Biochemist: The target is the histone acetyltransferase HPA2/related acetyltransferase from Hahella.

Target sequence: MSGEAEQMKFLCLKHTQADIARELYELFQSAYRVEAKLIGVEQFPPLRRTAADIMRSSTQFLGYRQVSRLVAAVEIERQGEWLSIHSLVVVPDMFRQGFANGLLEYVFTQSHQFGRAKGVKVSTAAVNAPAISLYERFGFRKVGENRTPEGISVVSFEALF

Starting minibinder: MKKIRIRKYTFVDPENDLIKRMFVERVETDDSVGLKFLVIITDKNGKVLSVSRIFIRLPRRRQ

Backbone model:
Amino acid sequence: MSGEAEQMKFLCLKHTQADIARELYELFQSAYRVEAKLIGVEQFPPLRRTAADIMRSSTQFLGYRQVSRLVAAVEIERQGEWLSIHSLVVVPDMFRQGFANGLLEYVFTQSHQFGRAKGVKVSTAAVNAPAISLYERFGFRKVGENRTPEGISVVSFEALF
Amino acid sequence: MKKIRIRKYTFVDPENDLIKRMFVERVETDDSVGLKFLVIITDKNGKVLSVSRIFIRLPRRRQ
Repeated sequence: MSGEAEQMKFLCLKHTQADIARELYELFQSAYRVEAKLIGVEQFPPLRRTAADIMRSSTQFLGYRQVSRLVAAVEIERQGEWLSIHSLVVVPDMFRQGFANGLLEYVFTQSHQFGRAKGVKVSTAAVNAPAISLYERFGFRKVGENRTPEGISVVSFEALF
Repeated sequence: MKKIRIRKYTFVDPENDLIKRMFVERVETDDSVGLKFLVIITDKNGKVLSVSRIFIRLPRRRQ
């Protein structure tokens, strides 16, 4: 049967190393600046996260490098019976190349490696249509909506197994 | 004839000397999204440590 598999090679990132944390910081800055413009806010909380904050995080990071450039990453944490996605970012000029799909599929397999999770959680700005479309394609359901102090509407999603 | 796409991903964890290969087939219906995984984990020497088949089915939101 003819199937041409898309082959992508992802890396576990040692975010506690300063050079890796700086790469993650720069990736997050580039992606979140675009999101902040779409939302229309000057104070967008993800942009306040520093490389030092990333180095101290107890979460896991997985990323993809094109040549030497870190172009996509996911940050996850097991919280009780849930896997939480804290960040899922792709550099803006690399959209629609399957990086986010691969990272999400990896997150789903984590539910079977460390004891079966009940599901996966993620949140995004209500105006972030590309992210919402992605999560809905993967079977996430909207389970809530909140407003941040900066006036940003954030929708919460769950993929319940 | 539909083209079947099987996505292949490799995840490398050099600190633990593990390589995880994932083969993923996505199956959609009006009611659900299904993901069929074949997951092969090897050590640094290529020794197969596990082979797993995982199916995750997620219901779609009704409108």

Structural biologist: All the structures and outcomes here are computed predictions, and none has been confirmed by experiment.

Biochemist: The first trial puts valine in place of the binder's Asp13. What happens?

Structural biologist: The variant is expected to be a weaker binder. The swap removes a negative charge from the first strand, but neither version has a reliable position on the target, so contacts offer no explanation. The starting sequence remains the working design.

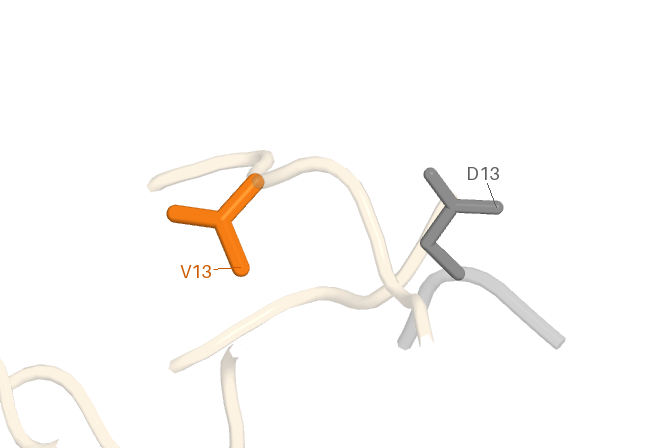
Valine in place of Asp13, with the old binder laid onto the new pose and no target residue near enough to draw; close-ups show old side chains in gray, new ones in orange and target residues in blue. Here and below, any dashes link polar atoms that lie close in one sampled model; the text goes by what most predictions agree on, which may be fewer bonds.

Biochemist: What about tryptophan in place of Phe11, on the same strand?

Structural biologist: That is predicted to be harmful, and Phe11 stays. The ring system is larger, but the binder's placement is uncertain with either residue, so I can't point to a clash.

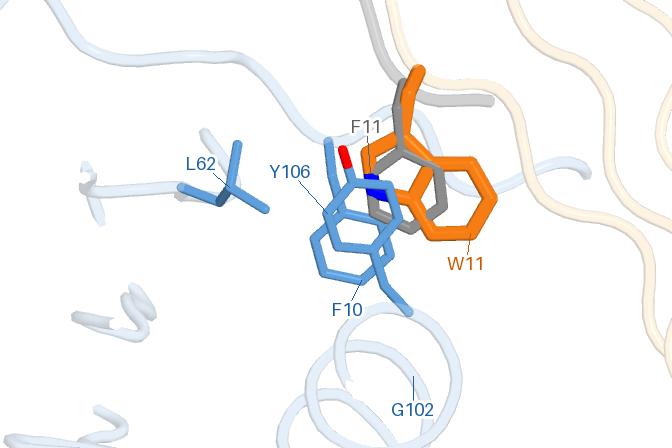
Tryptophan in place of Phe11, with the target's Phe10, Leu62, Gly102 and Tyr106.

Biochemist: And isoleucine in place of Leu58, in the binder's fourth strand?

Structural biologist: This one is expected to be a stronger binder and becomes the working design. The complex now has a well-defined arrangement, with Ile58 against the target's Phe108, Gly139, Ala159 and Phe161. Both side chains are hydrophobic, but isoleucine branches at its beta carbon and favors strands, which may help it present itself to that nonpolar patch.

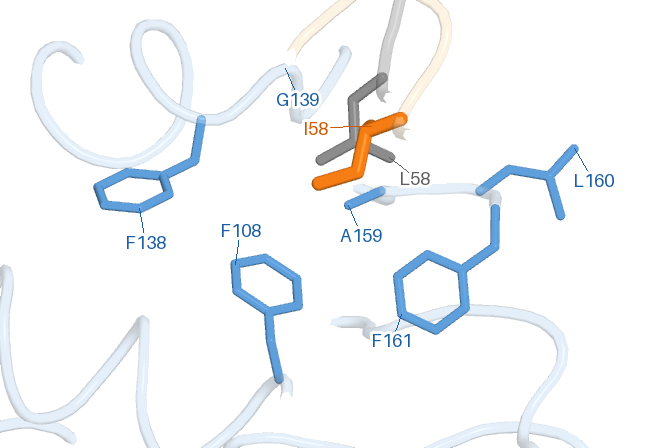
Isoleucine in place of Leu58, with target residues including Phe108, Gly139, Ala159 and Phe161.

Biochemist: How does leucine in place of the binder's Tyr9 fare?

Structural biologist: It is predicted to be harmful, so we keep tyrosine. From the first strand, Tyr9 lies against the target's Met8, Phe10, Gly102 and Glu105, and hydrogen-bonds to that glutamate. Leucine has neither the broad ring nor the hydroxyl, which may be why the docking becomes uncertain.

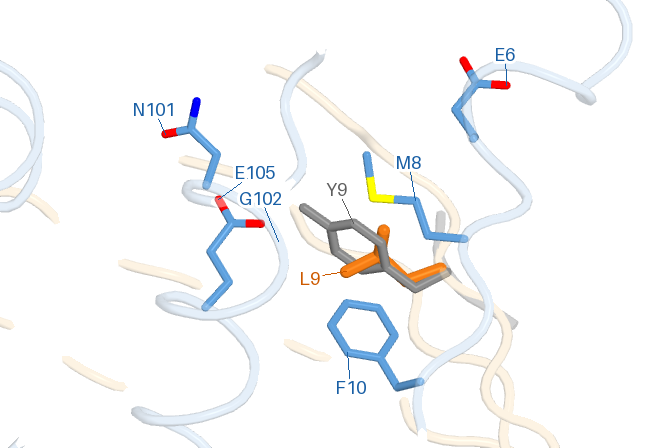
Leucine in place of Tyr9, laid onto the earlier pose, with target residues including Met8, Phe10, Gly102 and Glu105.

Biochemist: Suppose the binder takes aspartate in place of Glu28 and leucine in place of Ile58.

Structural biologist: Then it is expected to be a weaker binder, and neither swap stays. Glu28, in the second strand, only grazes the target's Arg137, whereas Ile58 fills the nonpolar patch. The variant has no dependable placement. Returning to leucine is the likelier cause, given the earlier comparison at 58, though the shorter acid could contribute.

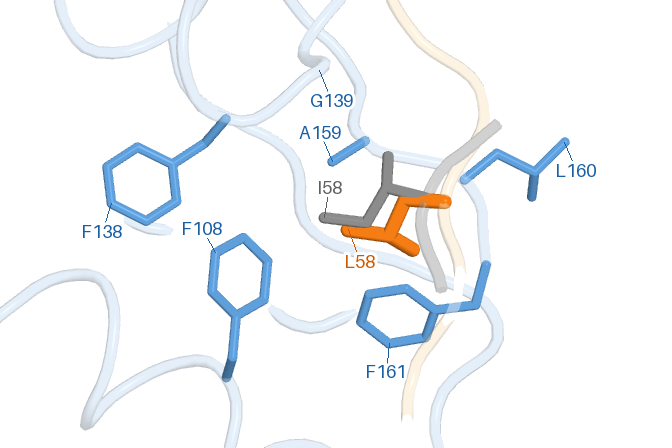
Leucine in place of Ile58, laid onto the earlier pose, with target residues including Phe108, Gly139, Ala159 and Phe161.

Biochemist: What does proline in place of the binder's Phe11 do?

Structural biologist: It is predicted to be very harmful and is dropped. Phe11 rests along the target's strand at Phe10, Leu11 and Cys12, and with proline no clear binding mode remains. Proline removes the aromatic ring, lacks a backbone NH and fits poorly in a sheet, so it probably disturbs both side-chain packing and strand pairing.

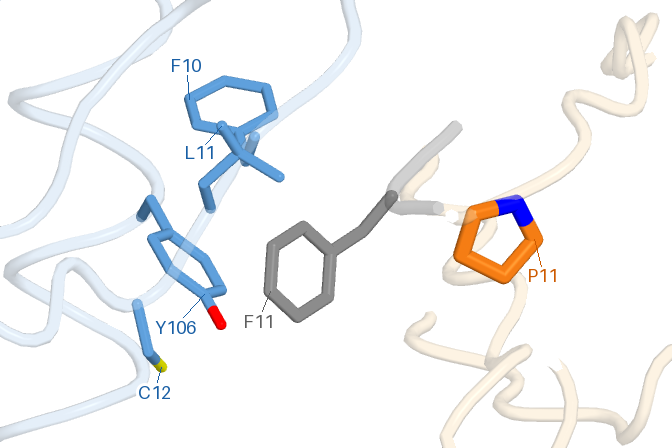
Proline in place of Phe11, laid onto the earlier pose, with the target's Phe10, Leu11, Cys12 and Tyr106.

Biochemist: And proline in place of Leu35, in the binder's third strand?

Structural biologist: A weaker binder is expected, so Leu35 stays. Leucine touches Phe108 on a target helix, while the proline variant can't be placed with any certainty. Either the missing contact or a distorted strand could account for that.

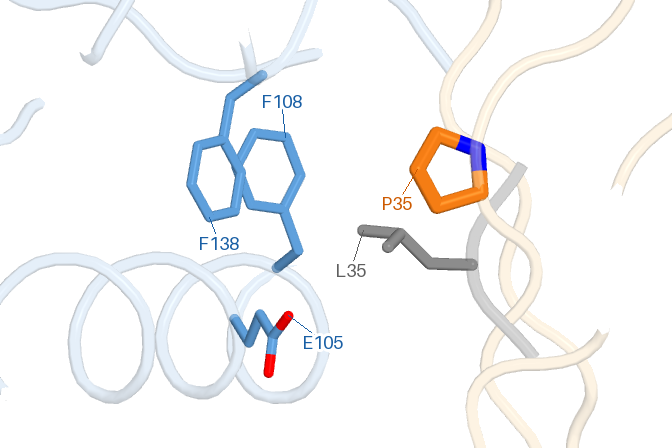
Proline in place of Leu35, with the target's Glu105, Phe108 and Phe138.

Biochemist: What about valine in place of Leu35?

Structural biologist: That is predicted to be harmless, with no real gain, and the working design keeps leucine. Valine gives up the target's Phe108 and just brushes Glu105. Other contacts rearrange: the binder's Tyr9 loses its hydrogen bond to Glu105, while its Arg26 gains a salt bridge there. Since the Phe108 contact seems dispensable at this position, proline's problem was more likely the backbone.

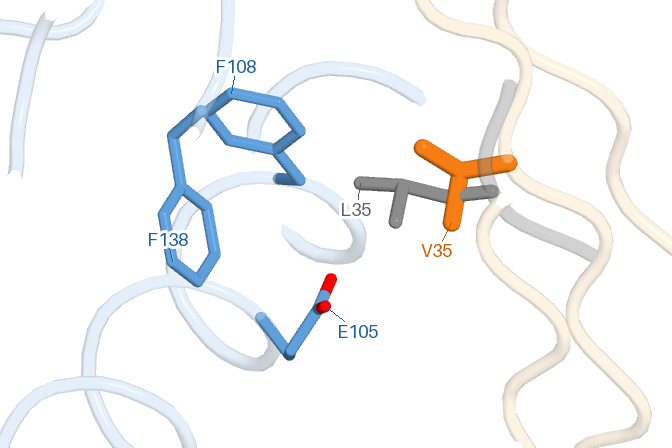
Valine in place of Leu35, with the target's Glu105, Phe108 and Phe138.

Biochemist: This trial has valine in place of Phe55 and glutamine in place of Ile56, both in the fourth strand.

Structural biologist: Together they are predicted to be harmful, and both are set aside. The binder's Phe55 hardly reaches the target's His112, but Ile56 sits against Phe108, His112 and Phe161. The pair reduces the strand's hydrophobic bulk and leaves the docking unresolved. I can't divide the blame between them.

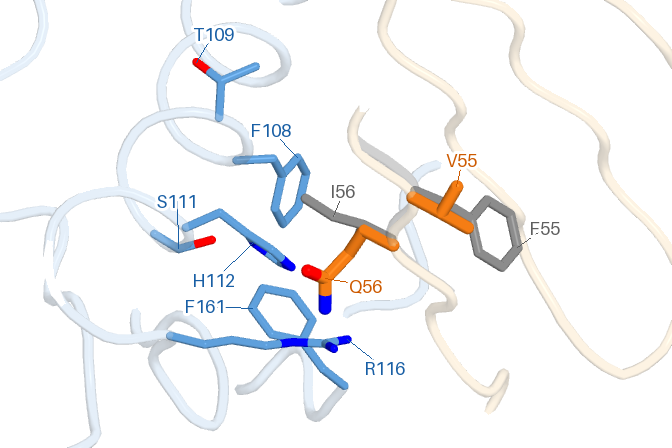
Valine in place of Phe55 and glutamine in place of Ile56, laid onto the earlier pose, with target residues including Phe108, His112 and Phe161.

Biochemist: How about arginine in place of Asn16, in a binder loop?

Structural biologist: The result is expected to be a much stronger binder, and it becomes the working design. Neither residue makes a lasting contact with the target, so there is no direct explanation. Elsewhere, the binder's Met22 meets the target's Glu105, its Arg26 trades a hydrogen bond to the Arg137 backbone for a salt bridge with Glu105, and its Arg60 bonds to the Glu136 backbone. The effect may come through loop shape or overall charge.

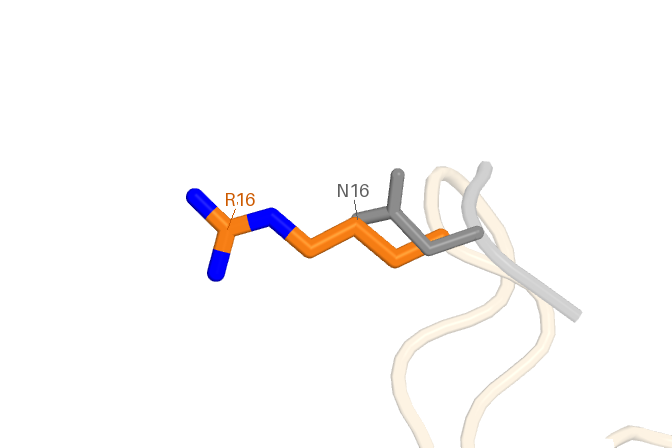
Arginine in place of Asn16, with the old binder laid onto the new pose and no target residue near enough to draw.

Biochemist: And lysine in place of Arg61, near the binder's C terminus?

Structural biologist: The swap is predicted to be harmless but no better, so arginine stays. The positive charge is preserved, and neither side chain engages the target consistently from this loop.

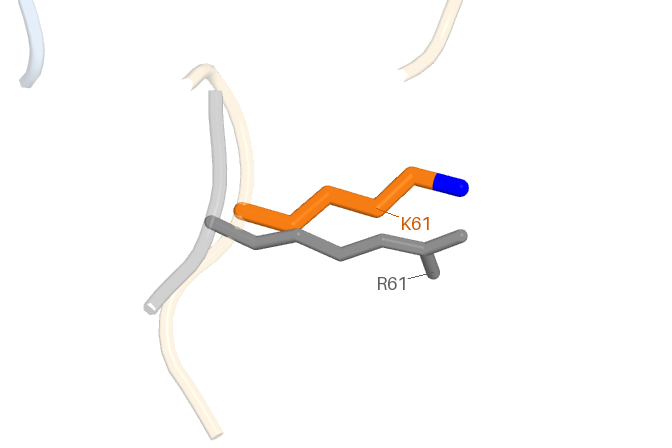
Lysine in place of Arg61, with no target residue near enough to draw.

Biochemist: What if the binder has arginine in place of Phe37 and glutamine in place of Ile56?

Structural biologist: The pair is predicted to be helpful, and both enter the working design. Phe37, in the third strand, lies against the target's Glu105, Phe108 and Thr109. Arginine keeps the Phe108 contact and adds a salt bridge to Glu105, which suits a surface where an acid adjoins an aromatic ring. Gln56 also retains Phe108, leaves His112 and Phe161, and hydrogen-bonds to the target's Phe138 backbone.

The whole binder shifts. Its Lys20 now bonds to Thr109 and its Ile58 reaches Phe138, while Tyr9 and Arg26 lose their polar links to Glu105. Neither swap can take sole credit, and Gln56 also belongs to the unfavorable pair with Val55, so its value may depend on context.

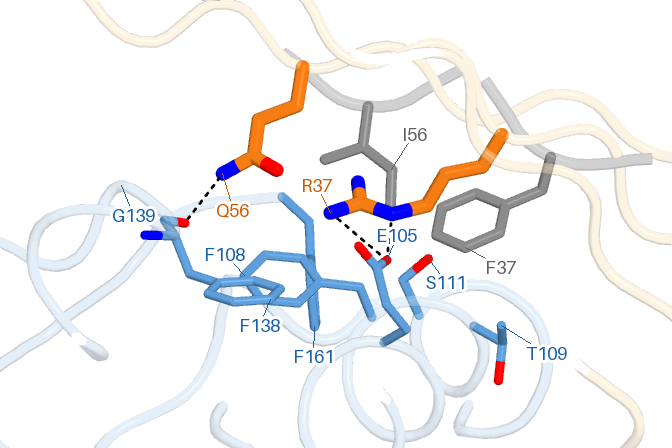
Arginine in place of Phe37 and glutamine in place of Ile56, with target residues including Glu105, Phe108, Thr109 and Phe138.

Biochemist: Back on the first strand, what about isoleucine in place of Phe11 and asparagine in place of Asp13?

Structural biologist: That combination is expected to be a weaker binder and isn't kept. Isoleucine still meets the target's Phe10, Leu62 and Tyr106 but loses Glu105, and asparagine touches Cys12 just as aspartate does. A few contacts appear elsewhere, without rescuing it. A poorer fit at 11 or the lost charge at 13 could be responsible.

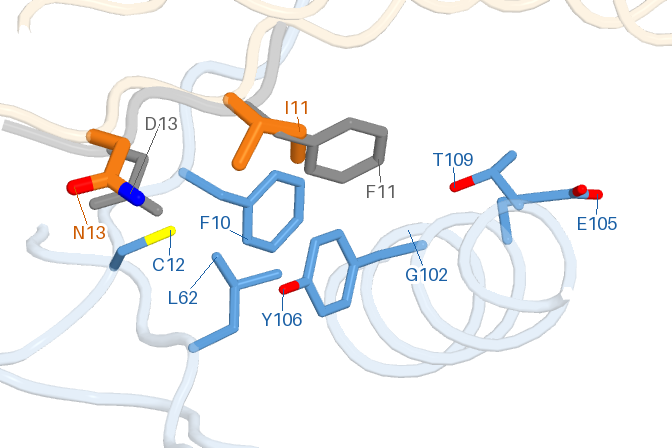
Isoleucine in place of Phe11 and asparagine in place of Asp13, with target residues including Phe10, Cys12, Leu62, Glu105 and Tyr106.

Biochemist: What comes of tyrosine in place of the binder's Lys8?

Structural biologist: Little changes: it is predicted to be harmless, and lysine stays. Lys8 skims the target's Ala5 and Met8, while tyrosine leans on Gln7, and the binder's Arg61 picks up a salt bridge to Glu136. This end of the first strand seems to accept quite different side chains.

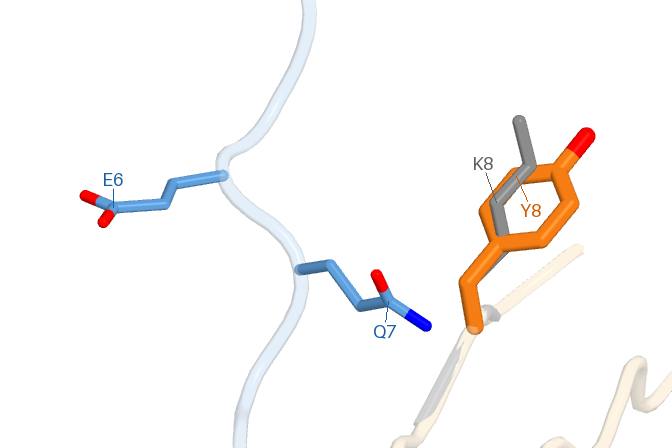
Tyrosine in place of Lys8, with the target's Glu6 and Gln7.

Biochemist: And leucine in place of Ile54, in the fourth strand?

Structural biologist: It is expected to be neither a stronger nor a weaker binder, so Ile54 remains. Both isomers rest on the target's His112. Branching appears to matter less here than at 58.

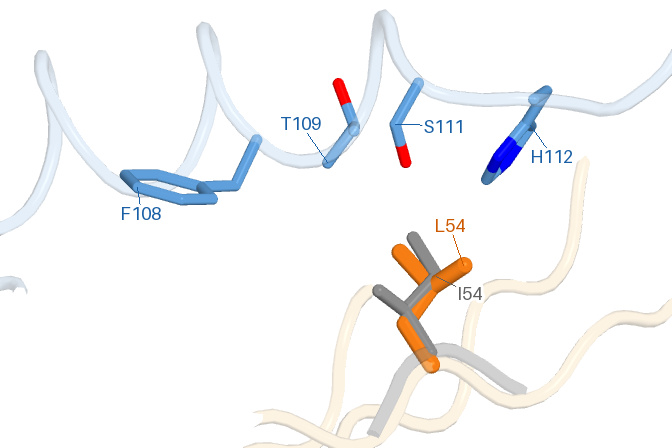
Leucine in place of Ile54, with the target's Phe108, Thr109, Ser111 and His112.

Biochemist: How does lysine in place of the binder's Ile58 turn out?

Structural biologist: It is predicted to be harmful, and isoleucine is retained. Ile58 now covers the target's Phe138 and Gly139. Lysine keeps Gly139 and hydrogen-bonds to the Arg137 backbone, but loses Phe138, and the binder's Val24 comes away from Glu105. A flexible, positive side chain near the target's Arg137 and Arg141 is plausibly a poor trade for a compact hydrophobic one.

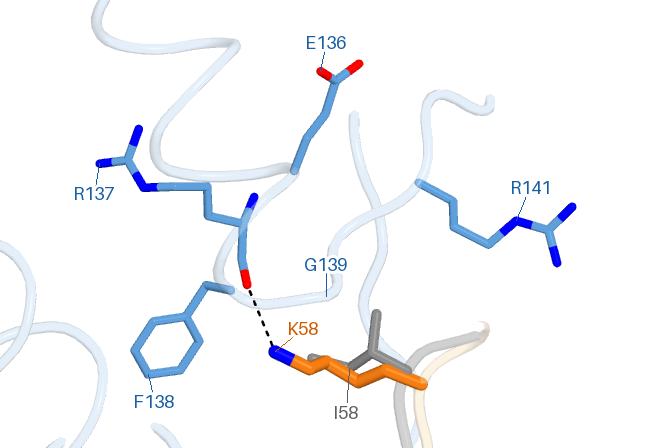
Lysine in place of Ile58, with the target's Glu136, Arg137, Phe138, Gly139 and Arg141.

Biochemist: What about leucine in place of Met22, in the second strand?

Structural biologist: This is expected to be a stronger binder, and Leu22 joins the working design. Both residues contact the target's Glu105 and Thr109, but the binder's Val39 and Ile54 now reach Thr109 as well. The shorter, less flexible leucine may let the sheet settle closer to that helix.

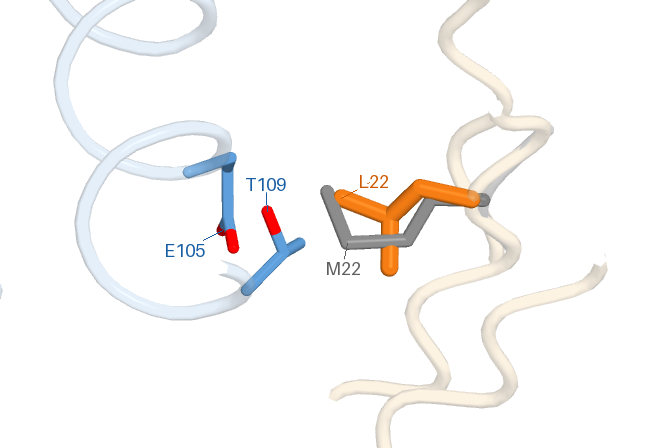
Leucine in place of Met22, with the target's Glu105 and Thr109.

Biochemist: And glutamine in place of Arg26, along the same strand?

Structural biologist: That is predicted to be harmless, without a benefit, so arginine stays. By now Arg26 has only a glancing contact with the target's Arg137, and glutamine has no stable partner. The binder's Arg7 gains a salt bridge to Glu105 as its Val24 loses touch with that residue, and these changes may offset each other.

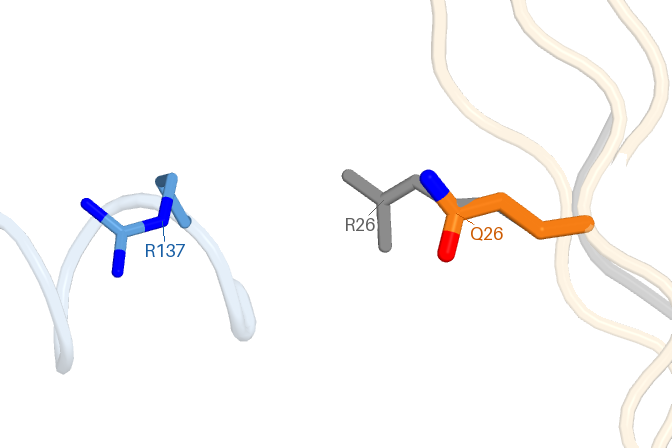
Glutamine in place of Arg26, with the target's Arg137.

Biochemist: What happens with methionine in place of the binder's Arg37?

Structural biologist: A much weaker binder is expected, and Arg37 stays. Methionine preserves the contact with the target's Phe108 but cannot form the salt bridge to Glu105. The binder's Gln56 also loses its bond to the Phe138 backbone, and its Lys20 no longer rests on Thr109. Although the binder's Arg7 and Tyr9 take up Glu105, they don't compensate. This single swap suggests that a charge at 37 helps hold the whole arrangement in place.

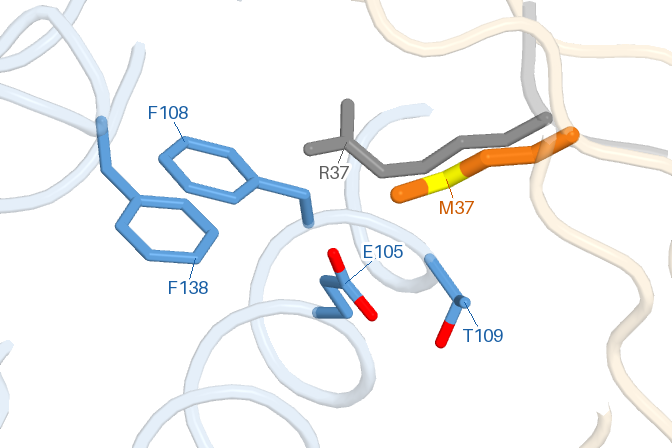
Methionine in place of Arg37, with the target's Glu105, Phe108, Thr109 and Phe138.

Biochemist: Which design is best overall?

Structural biologist: The one carrying Arg16, Leu22, Arg37, Gln56 and Ile58. It is expected to be a much stronger binder than the starting design, and its interface is predicted with confidence.

Its sequence is: MKKIRIRKYTFVDPERDLIKRLFVERVETDDSVGLKRLVIITDKNGKVLSVSRIFQRIPRRRQ

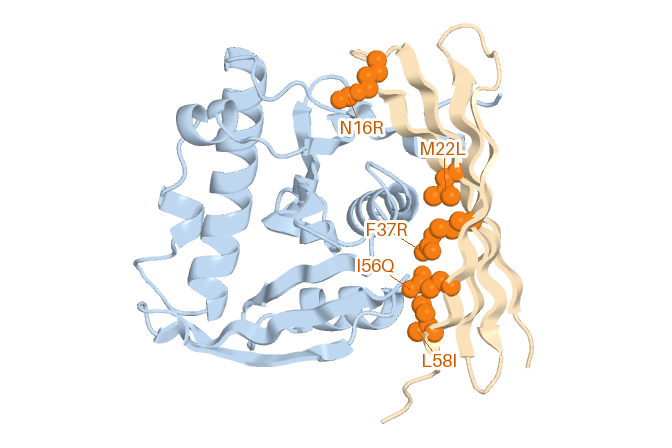
The whole final complex, with the target in pale blue, the binder in pale orange and side chains that differ from the start as orange spheres.

Biochemist: So what does this target want from a binder?

Structural biologist: The predictions favor a strand that pairs with the target's own, with the binder's Thr10 and Val12 making backbone hydrogen bonds to the target's Met8, Phe10 and Cys12. That strand does best with tyrosine at 9, beside the target's Gly102 and Glu105, and phenylalanine at 11, against its Phe10, Leu62 and Tyr106.

They also favor a sheet that covers the target helix. The binder's Arg37 pairs with Glu105 while touching Phe108, its hydrophobic Leu22, Val39 and Ile54 gather around Thr109, and its Lys20 hydrogen-bonds to Thr109 and Gln110. By the target's Phe138, they favor isoleucine at 58 and, in company with Arg37, glutamine at 56. Arginine at 16 is favored too, though no direct contact explains it.

Binder positions 8, 26, 54 and 61 tolerate the swaps tried, and 35 accepts valine. The predictions argue against proline in the strands, leucine at 9, tryptophan at 11, valine at 13, leucine or lysine at 58, and giving up the charge at 37.